# Fitting a minibinder to a cadherin domain of Fat 4

The surface this binder covers is a stretch of β-strands and adjoining loops on a cadherin domain of human Protocadherin Fat 4. It offers exposed backbone, small polar side chains, aromatic rings and a few positive charges. The binder, a 92-residue miniprotein, lays a strand and a helix against it.

Target sequence: PKSTLFVDVLENMRIGELVSSVTATDSDSGDNADLYYSITGTNNHGTFSISPNTGSIFLAKKLDFETQSLYKLNITAKDQGRPPRSSTMSVVIHVRDFNDNPPSF

Starting binder: DDDDLRITLYDDFDVGDVVLEAESGDFTASAWLVRDDDGRNMLNVNIHANDGDDDDYYEFLFLGPVSLDPEEIREIALEIVRIARVLVPDDD

Predicted structure:
């Protein structure tokens, strides 16, 4: 079964900040050890990235709402079996405009 | 086959530069330096399957290197290769 996770982020999100986490399990094994996570989406351009060992999704490039406000990531979890088995889910990230004008001194 | 593996480690790089590349017959991987506001280094990795001529990219992030020590970067490059061999199907 496929699932889709929806996440909102503000365009002023900081590089290295956690966006969300995903966890894949293989019901046949009952364990998610030795899984590698990766992003296989075409409109990401390195903006969001994922820890291959934990499934934690981080911001890796500055966001610009006016350049791109919607990212659809395909997250693949692949085991190290022979042959390897994989599963895929989607994470849809909406970048929301940050229209606060901080005071200047 | 390890005889086809080539790892290149770059020096004299800044944030946003490619730090390493790893190439084999099956894939091409590159990693570039990302630094957060706290000064923590990360390597963002992009792996392209050489047999696919389309947008077959695999992206992931490594936390580190803690320092920009070439030995630490080399160890990360080897781990990237291990991951790439799982992600990109072996035709043999």
């Amino acid at each position: 079964p496929k699932s889709t996770l929806f996440v909102d982020v503000l365009e002023n999100m900081r590089i290295g900040e956690l966006v969300s986490s995903v966890t894949a399990t293989d019901s046949d094994s009952g364990d998610n050890a030795d899984l590698y996570y990766s992003i296989t989406g075409t409109n990401n351009h390195g903006t969001f990235s994922i820890s291959p060992n934990t499934g934690s999704i981080f911001l890796a490039k500055k966001l610009d709402f006016e350049t791109q406000s919607l990212y659809k990531l395909n997250i693949t979890a692949k085991d190290q079996g022979r042959p390897p088995r994989s599963s895929t889910m989607s994470v849809v990230i909406h970048v929301r405009d940050f229209n606060d004008n901080p005071p200047s001194f | 086959d390890d005889d086809d593996l080539r790892i290149t480690l770059y020096d004299d790089f800044d944030v946003g530069d490619v730090v390493l590349e790893a190439e084999s017959g099956d894939f091409t991987a590159s990693a570039w330096l990302v630094r957060d506001d706290d000064g923590r280094n990360m390597l963002n990795v992009n792996i392209h399957a050489n047999d696919g001529d389309d947008d077959d990219y695999y992206e992931f992030l490594f936390l580190g290197p803690v320092s920009l020590d070439p030995e630490e970067i080399r160890e990360i490059a080897l781990e990237i290769v291990r991951i790439a061999r799982v992600l990109v199907p072996d035709d043999d």

Nothing here was tested at the bench: all structures and all effects on binding are computed predictions. Each step makes replacements in the parent, the best design so far, and is compared with it.

## 1. Positions 44 and 87

Binder Asn44 hydrogen-bonds to the target's Ser49 and Gly46 backbone, while binder Leu87 lies against target Lys78. What follows from Asn44 to Asp and Leu87 to Ile?

The variant ranks lower. Ile87 keeps Lys78 and adds target Tyr36, but Asp44 holds only Ser49. Aspartate lacks the amide's hydrogen-bond donor, which may explain the lost link to Gly46.

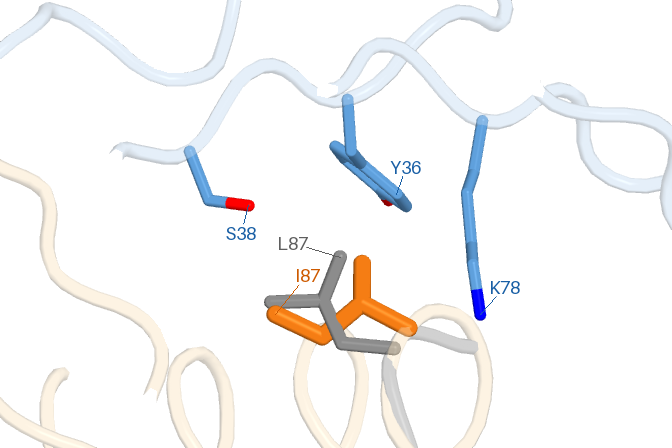
Leu87 to Ile beside target Tyr36, Ser38 and Lys78, with the old side chain gray, the new one orange and target residues blue. These views use one predicted model apiece and draw its polar contacts as dashes; the description keeps to bonds found in a majority of the models.

## 2. Positions 36, 38 and 42

Binder Asp36 grazes target Ile15 and Gly16, Asp38 forms a salt bridge with target Arg14, and Met42 rests on Gly16. How do Asp36 to Tyr, Asp38 to Ala and Met42 to Leu fare?

They bring a large predicted loss, and the binder cannot be placed reliably. Removing acids near Arg14 could contribute, as could reshaping position 42.

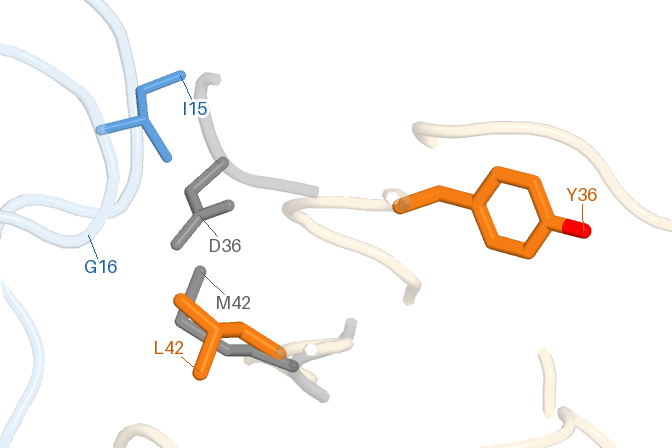
Asp36 to Tyr and Met42 to Leu near target Ile15 and Gly16, with the variant overlaid on the parent's pose.

## 3. Positions 37 and 60

What if binder Asp37, salt-bridged to target Arg14, becomes Glu, and Phe60, nestled against target Ile50 and Pro52, becomes Asn?

The design ranks far lower, with no trustworthy docking. Glutamate preserves the charge, so suspicion falls more on exchanging a hydrophobic ring for a small amide.

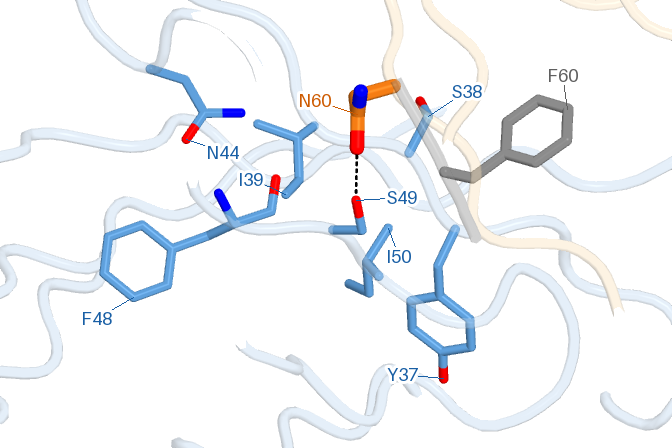
Phe60 to Asn among target Ile39, Phe48, Ser49 and Ile50.

## 4. Positions 59, 83 and 87

Binder Glu59 pairs its backbone with target Ile39 and hydrogen-bonds to target Asn44 and Gly46. On the helix, Ile83 meets target Tyr36 and Pro52, and Leu87 meets Lys78. What do Glu59 to Lys, Ile83 to Met and Leu87 to Trp do?

They are predicted to destabilize the complex severely, leaving its arrangement uncertain. A charge reversal on the strand or a bulky ring on the helix could each disturb the fit.

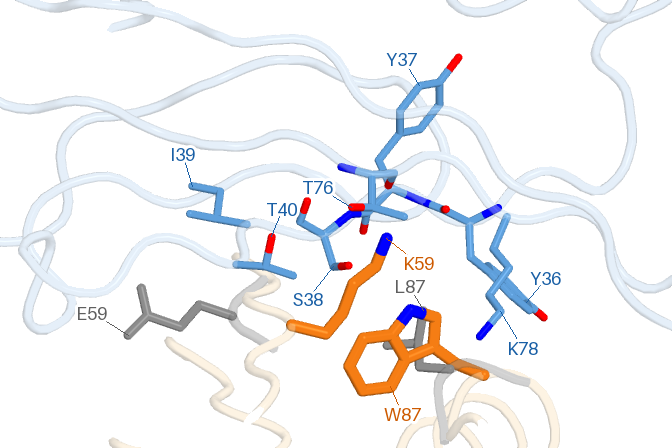
Glu59 to Lys and Leu87 to Trp near target Tyr36, Ile39 and Lys78, superimposed on the parent's pose.

## 5. Positions 42, 60 and 87

Binder Met42, Phe60 and Leu87 cover the target's Gly16, its Ile50 and Pro52, and its Lys78, respectively. Where do Met42 to Asn, Phe60 to Glu and Leu87 to Ala lead?

Predicted affinity is much lower, and no dependable binding mode emerges. Every replacement removes hydrophobic surface, which probably matters, though their shares cannot be separated.

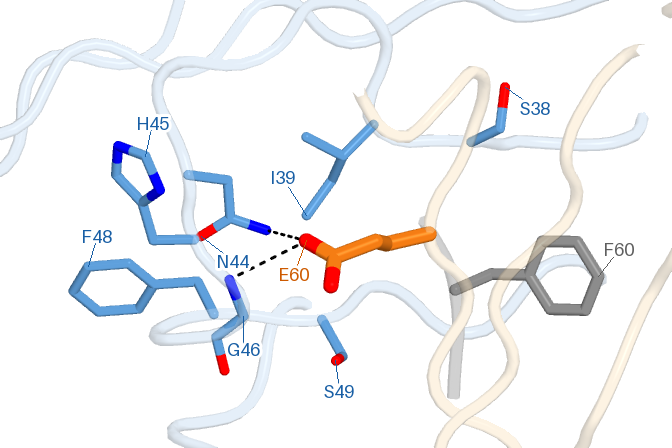
Phe60 to Glu near target Ile39, Asn44, Phe48 and Ser49.

## 6. Positions 61 and 86

Binder Leu61 pairs its backbone with target Ile50 and leans on Ser49 and Phe58. Binder Val86 touches target Tyr36 and Gln80. What comes of Leu61 to Asp and Val86 to Glu?

The pair is expected to hurt badly, and the binder's position becomes doubtful. Burying carboxylates against aromatic rings would strip away their water with little in return.

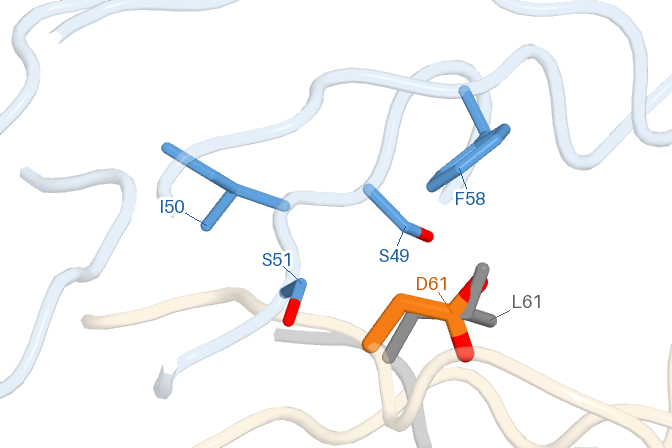
Leu61 to Asp beside target Ser49, Ile50, Ser51 and Phe58.

## 7. Positions 60 and 83

Binder Phe60 and Ile83 flank target Pro52, with Phe60 also on Ile50 and Ile83 on Tyr36. How does the design respond to Phe60 to Trp and Ile83 to Thr?

It ranks lower. Trp60 retains the hydrophobic contacts, but Thr83 no longer reaches Pro52. The backbone bonds from binder residues 60 and 61 to target Ser49 disappear, as does binder Arg82's bond to Tyr36. The larger ring may nudge the strand out of place.

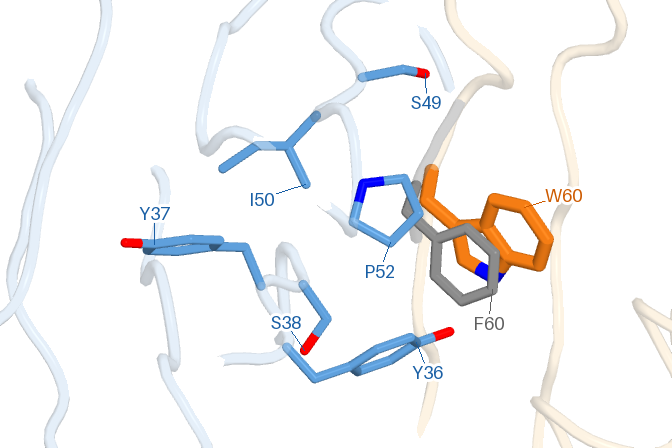
Phe60 to Trp beside target Ser49, Ile50 and Pro52.

## 8. Positions 34 and 42

Binder Val34 brushes target Ile15 and Ala60, and Met42 sits on target Gly16. What is the effect of Val34 to Met and Met42 to Leu?

A large predicted loss follows. Met34 settles against Ala60, while Leu42 has no lasting hold on the target. Methionine's flexible chain may suit position 42 better, but these contacts hardly explain so steep a drop.

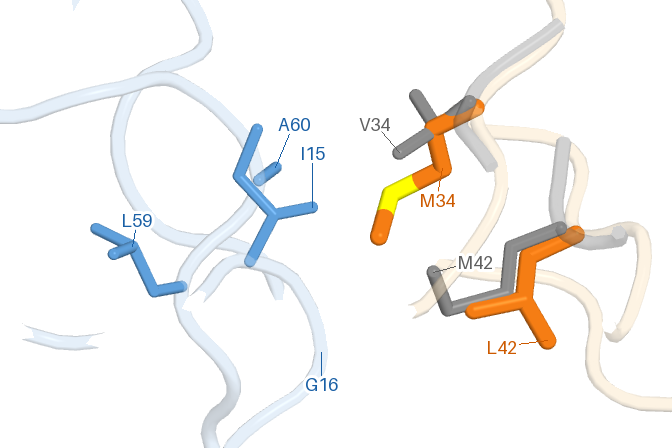
Val34 to Met and Met42 to Leu near target Ile15, Gly16 and Ala60.

## 9. Positions 58, 60 and 61

Along the binder's strand, Tyr58 covers target Ser38 and Thr40, Phe60 covers Ile50 and Pro52, and Leu61 covers Ser49 and Phe58. What happens with Tyr58 to His, Phe60 to Tyr and Leu61 to Arg?

The variant ranks far lower and cannot be docked with confidence. A charge at position 61 is again a plausible cause, although the other replacements may contribute.

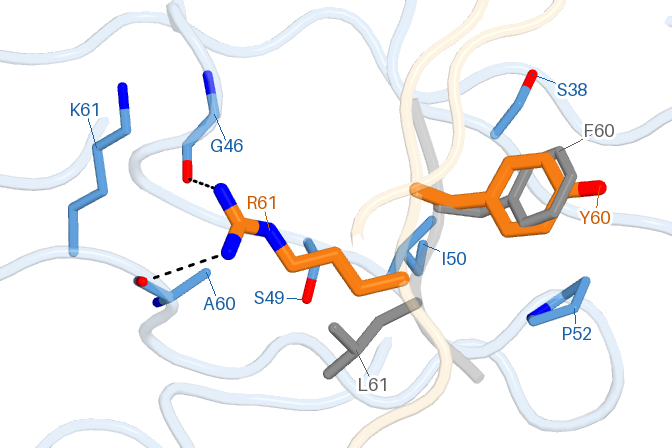
Leu61 to Arg and Phe60 to Tyr near target Ser49, Ile50 and Pro52.

## 10. Positions 59 and 92

Binder Glu59 hydrogen-bonds to target Ile39, Asn44 and Gly46, whereas Asp92 at the tail has no regular partner. What do Glu59 to Gln and Asp92 to Gln bring?

They bring a predicted gain, and this design becomes the parent. Gln59 keeps Ile39 and Gly46 and trades Asn44 for the backbone of target Phe48, while Gln92 stays free. Binder Tyr57 gains a bond to target Gly41, though Asp38 loses its salt bridge and Arg82 its bond to Tyr36. A neutral amide, able to donate as well as accept, probably suits the backbone groups around position 59.

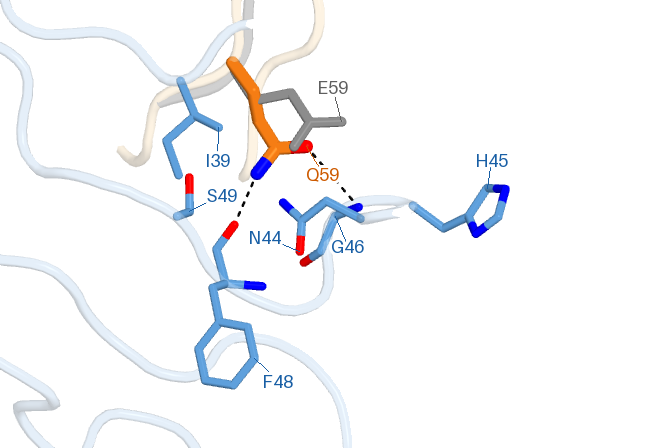
Glu59 to Gln among target Ile39, Asn44, Gly46 and Phe48.

## 11. Positions 35, 36 and 88

Binder Arg35 skims target Ile15, Asp36 now rests on it, and Val88 lightly meets target Lys78. How do Arg35 to Tyr, Asp36 to Tyr and Val88 to Gln compare?

Predicted affinity falls sharply. Gln88 bonds to Lys78 through its backbone and binder Leu87 gains target Tyr36, but neither new tyrosine engages the target, and binder Phe60 leaves Ile50. The rings may unsettle the binder's own sheet.

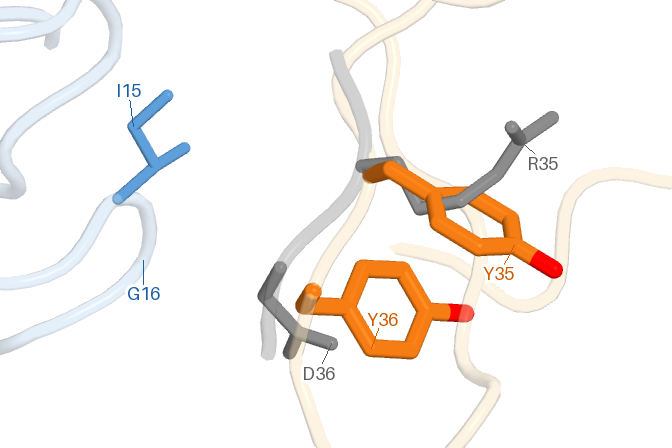
Asp36 to Tyr and Arg35 to Tyr near target Ile15 and Gly16.

## 12. Positions 55, 60 and 63

Binder Asp55 touches target Thr42, Phe60 lies on Ile50 and Pro52, and Leu63 on Phe58. What results from Asp55 to Ser, Phe60 to Tyr and Leu63 to Ala?

The set is predicted to destabilize the complex greatly. Ser55 only grazes target Gly41, Tyr60 keeps the ring contacts without the backbone bond to target Ser49, and Ala63 falls short of Phe58. Uncovering that aromatic ring is likely part of the cost.

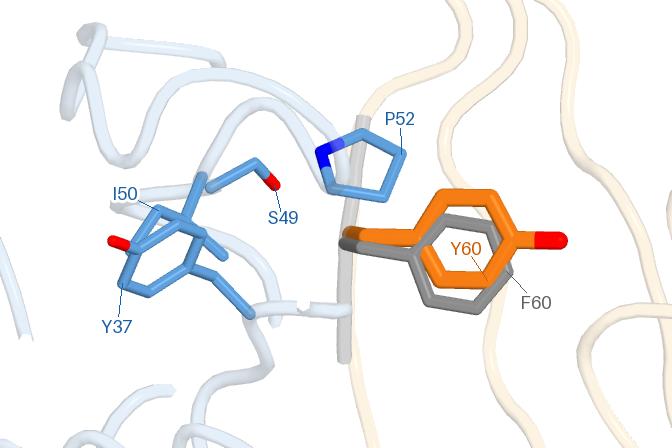
Phe60 to Tyr beside target Ser49, Ile50 and Pro52.

## 13. Positions 20, 58 and 91

Binder Tyr58 lies over target Ser38 and Thr40, while Leu20 and Asp91 make no persistent contact. What about Leu20 to Phe, Tyr58 to His and Asp91 to Ser?

This design ranks higher and takes over as parent. His58 stays on Thr40 and hydrogen-bonds to Ser38, although binder Tyr57 lets go of target Gly41. A smaller polar ring may suit these hydroxyl-bearing neighbors, but Phe20 and Ser91, still away from the target, could act indirectly.

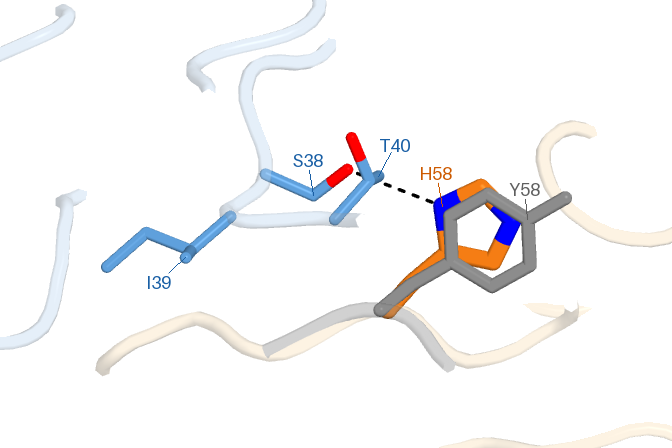
Tyr58 to His beside target Ser38, Ile39 and Thr40.

## 14. Positions 61 and 83

Binder Leu61 still meets target Ser49, Ile50 and Phe58, and Ile83 meets Tyr36 and Pro52. Where do Leu61 to Lys and Ile83 to Val leave the design?

It ranks far lower, without a credible placement. Asp, Arg and now Lys at position 61 all accompany this result, suggesting that the site rejects charge of either sign.

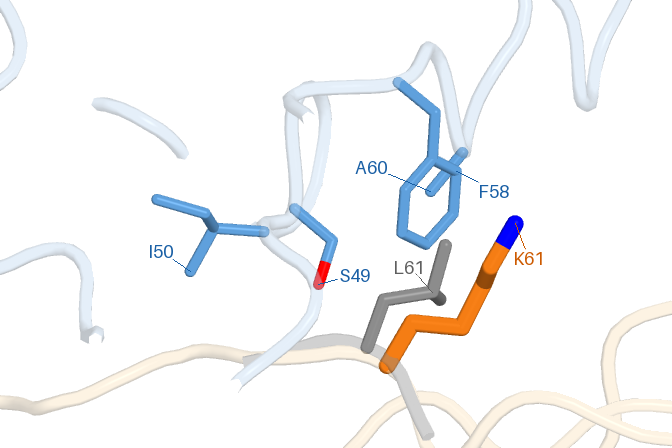
Leu61 to Lys near target Ser49, Ile50 and Phe58.

## 15. Positions 59 and 61

Binder Gln59 bonds to the backbone of target Ile39, Gly46 and Phe48, and Leu61 lies against Ser49 and Phe58. What follows from Gln59 to Asn and Leu61 to Ile?

Predicted affinity is essentially unchanged, and the parent stays. Asn59 bonds to Ser49 in place of Gly46 and Phe48, and Ile61 leans on target Ile50 instead of Phe58. Both preserve the backbone pairing and their chemical character, which probably explains the tolerance.

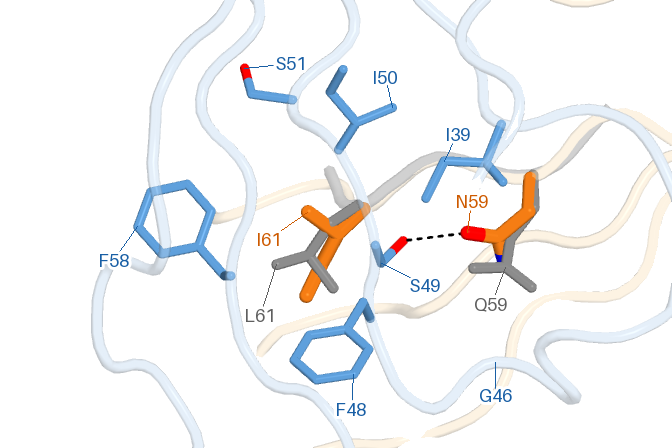
Gln59 to Asn and Leu61 to Ile among target Ile39, Ser49, Ile50 and Phe58.

## 16. Positions 42, 61 and 86

Binder Met42 now just brushes target Gly16, Leu61 meets Ser49, Ile50 and Phe58, and Val86 meets Tyr36 and Gln80. How do Met42 to Phe, Leu61 to Ile and Val86 to Leu fare?

The result is a predicted loss. Phe42 finds no partner, Leu86 adds a backbone bond to target Lys78, and Ile61 moves to Ser38 and Pro52. The binder slides, breaking its backbone pairing with target Ile39 and Ile50. Since Ile61 was tolerated alongside Asn59, the added bulk at 42 or 86 may be responsible.

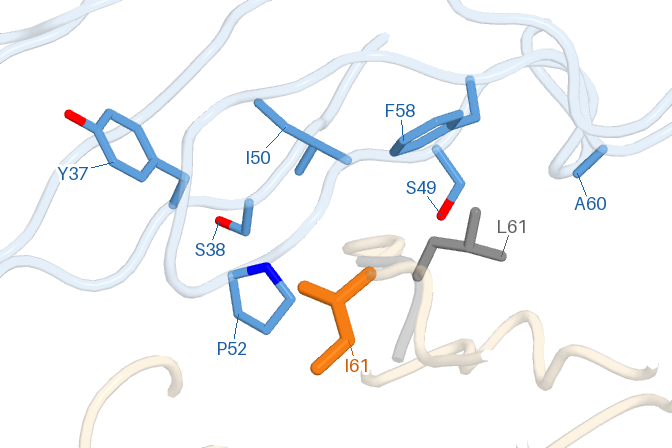
Leu61 to Ile near target Ser38, Ser49, Pro52 and Phe58.

## 17. Positions 54, 60 and 83

Binder Asp54 stands clear of the target, Phe60 touches target Ile50 and Pro52, and Ile83 touches Tyr36 and Pro52. What do Asp54 to Ile, Phe60 to Tyr and Ile83 to Val do?

They are expected to hurt. Ile54 remains free, Val83 loses Pro52, and the binder reseats itself. Tyr60 takes over the Ile39 pairing from Gln59 and turns toward target His45, Gly46 and Ser49. A looser grip around Pro52 may let the strand slip.

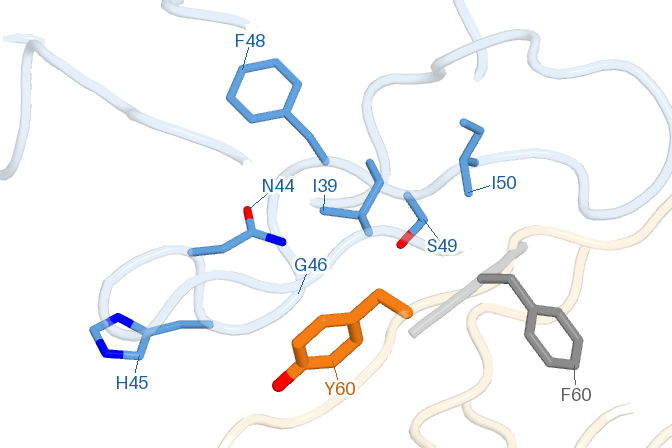
Phe60 to Tyr among target Ile39, His45, Gly46, Ser49 and Ile50.

## 18. Positions 89 and 90

Binder Pro89 and Asp90 follow the helix, and neither holds the target. What comes of Pro89 to Ala and Asp90 to Pro?

Predicted affinity is higher, and both replacements are kept. Ala89's backbone and binder Ser91 hydrogen-bond to target Lys78, and Pro90 skims target Pro83 and Pro84. Binder Gln92 rests on Pro83 and pairs its backbone with Pro84, while Gln59 gives up target Gly46. Moving the proline probably redirects the tail toward this loop.

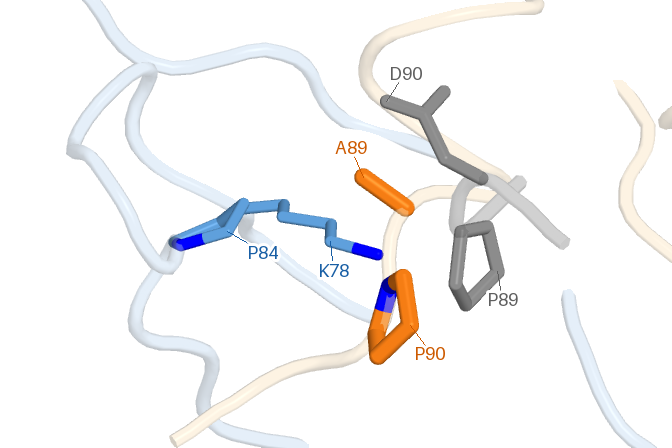
Pro89 to Ala and Asp90 to Pro near target Lys78 and Pro84.

## What this surface asks of a binder

The best design comes from step 18 and ranks far higher than the start, with a confidently predicted interface. It carries Leu20 to Phe, Tyr58 to His, Glu59 to Gln, Pro89 to Ala, Asp90 to Pro, Asp91 to Ser and Asp92 to Gln.

Final binder: DDDDLRITLYDDFDVGDVVFEAESGDFTASAWLVRDDDGRNMLNVNIHANDGDDDDYHQFLFLGPVSLDPEEIREIALEIVRIARVLVAPSQ

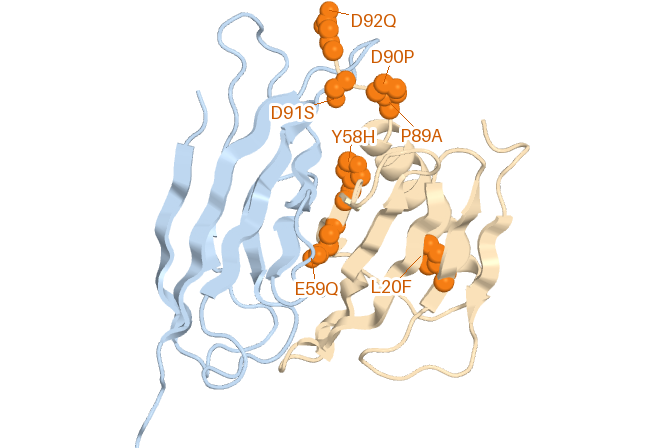
The whole final complex, with the target pale blue, the binder pale orange and side chains that differ from the start shown as orange spheres.

The predictions favor a binder strand whose residues 59 and 61 pair with the backbone of target Ile39 and Ile50. Along it they favor His58 over target Thr40, a neutral amide at 59, Phe60 against Ile50 and Pro52, and an aliphatic side chain at 61, with Leu63 helping to cover target Phe58. Nearby, binder Asn44 bonds to target Gly46 and Ser49, and Asp37 answers the charge of Arg14.

On the helix, they favor keeping hydrophobic Ile83, Val86 and Leu87 around target Tyr36 and Ser38, followed by a tail that can hydrogen-bond to target Lys78 and Pro84.

They disfavor charge at binder position 61, tyrosine at 36, and every substitute tried for Met42, Phe60, Ile83 or Leu87. Because replacements always came in groups, these preferences are inferences, best supported where the same pattern recurs.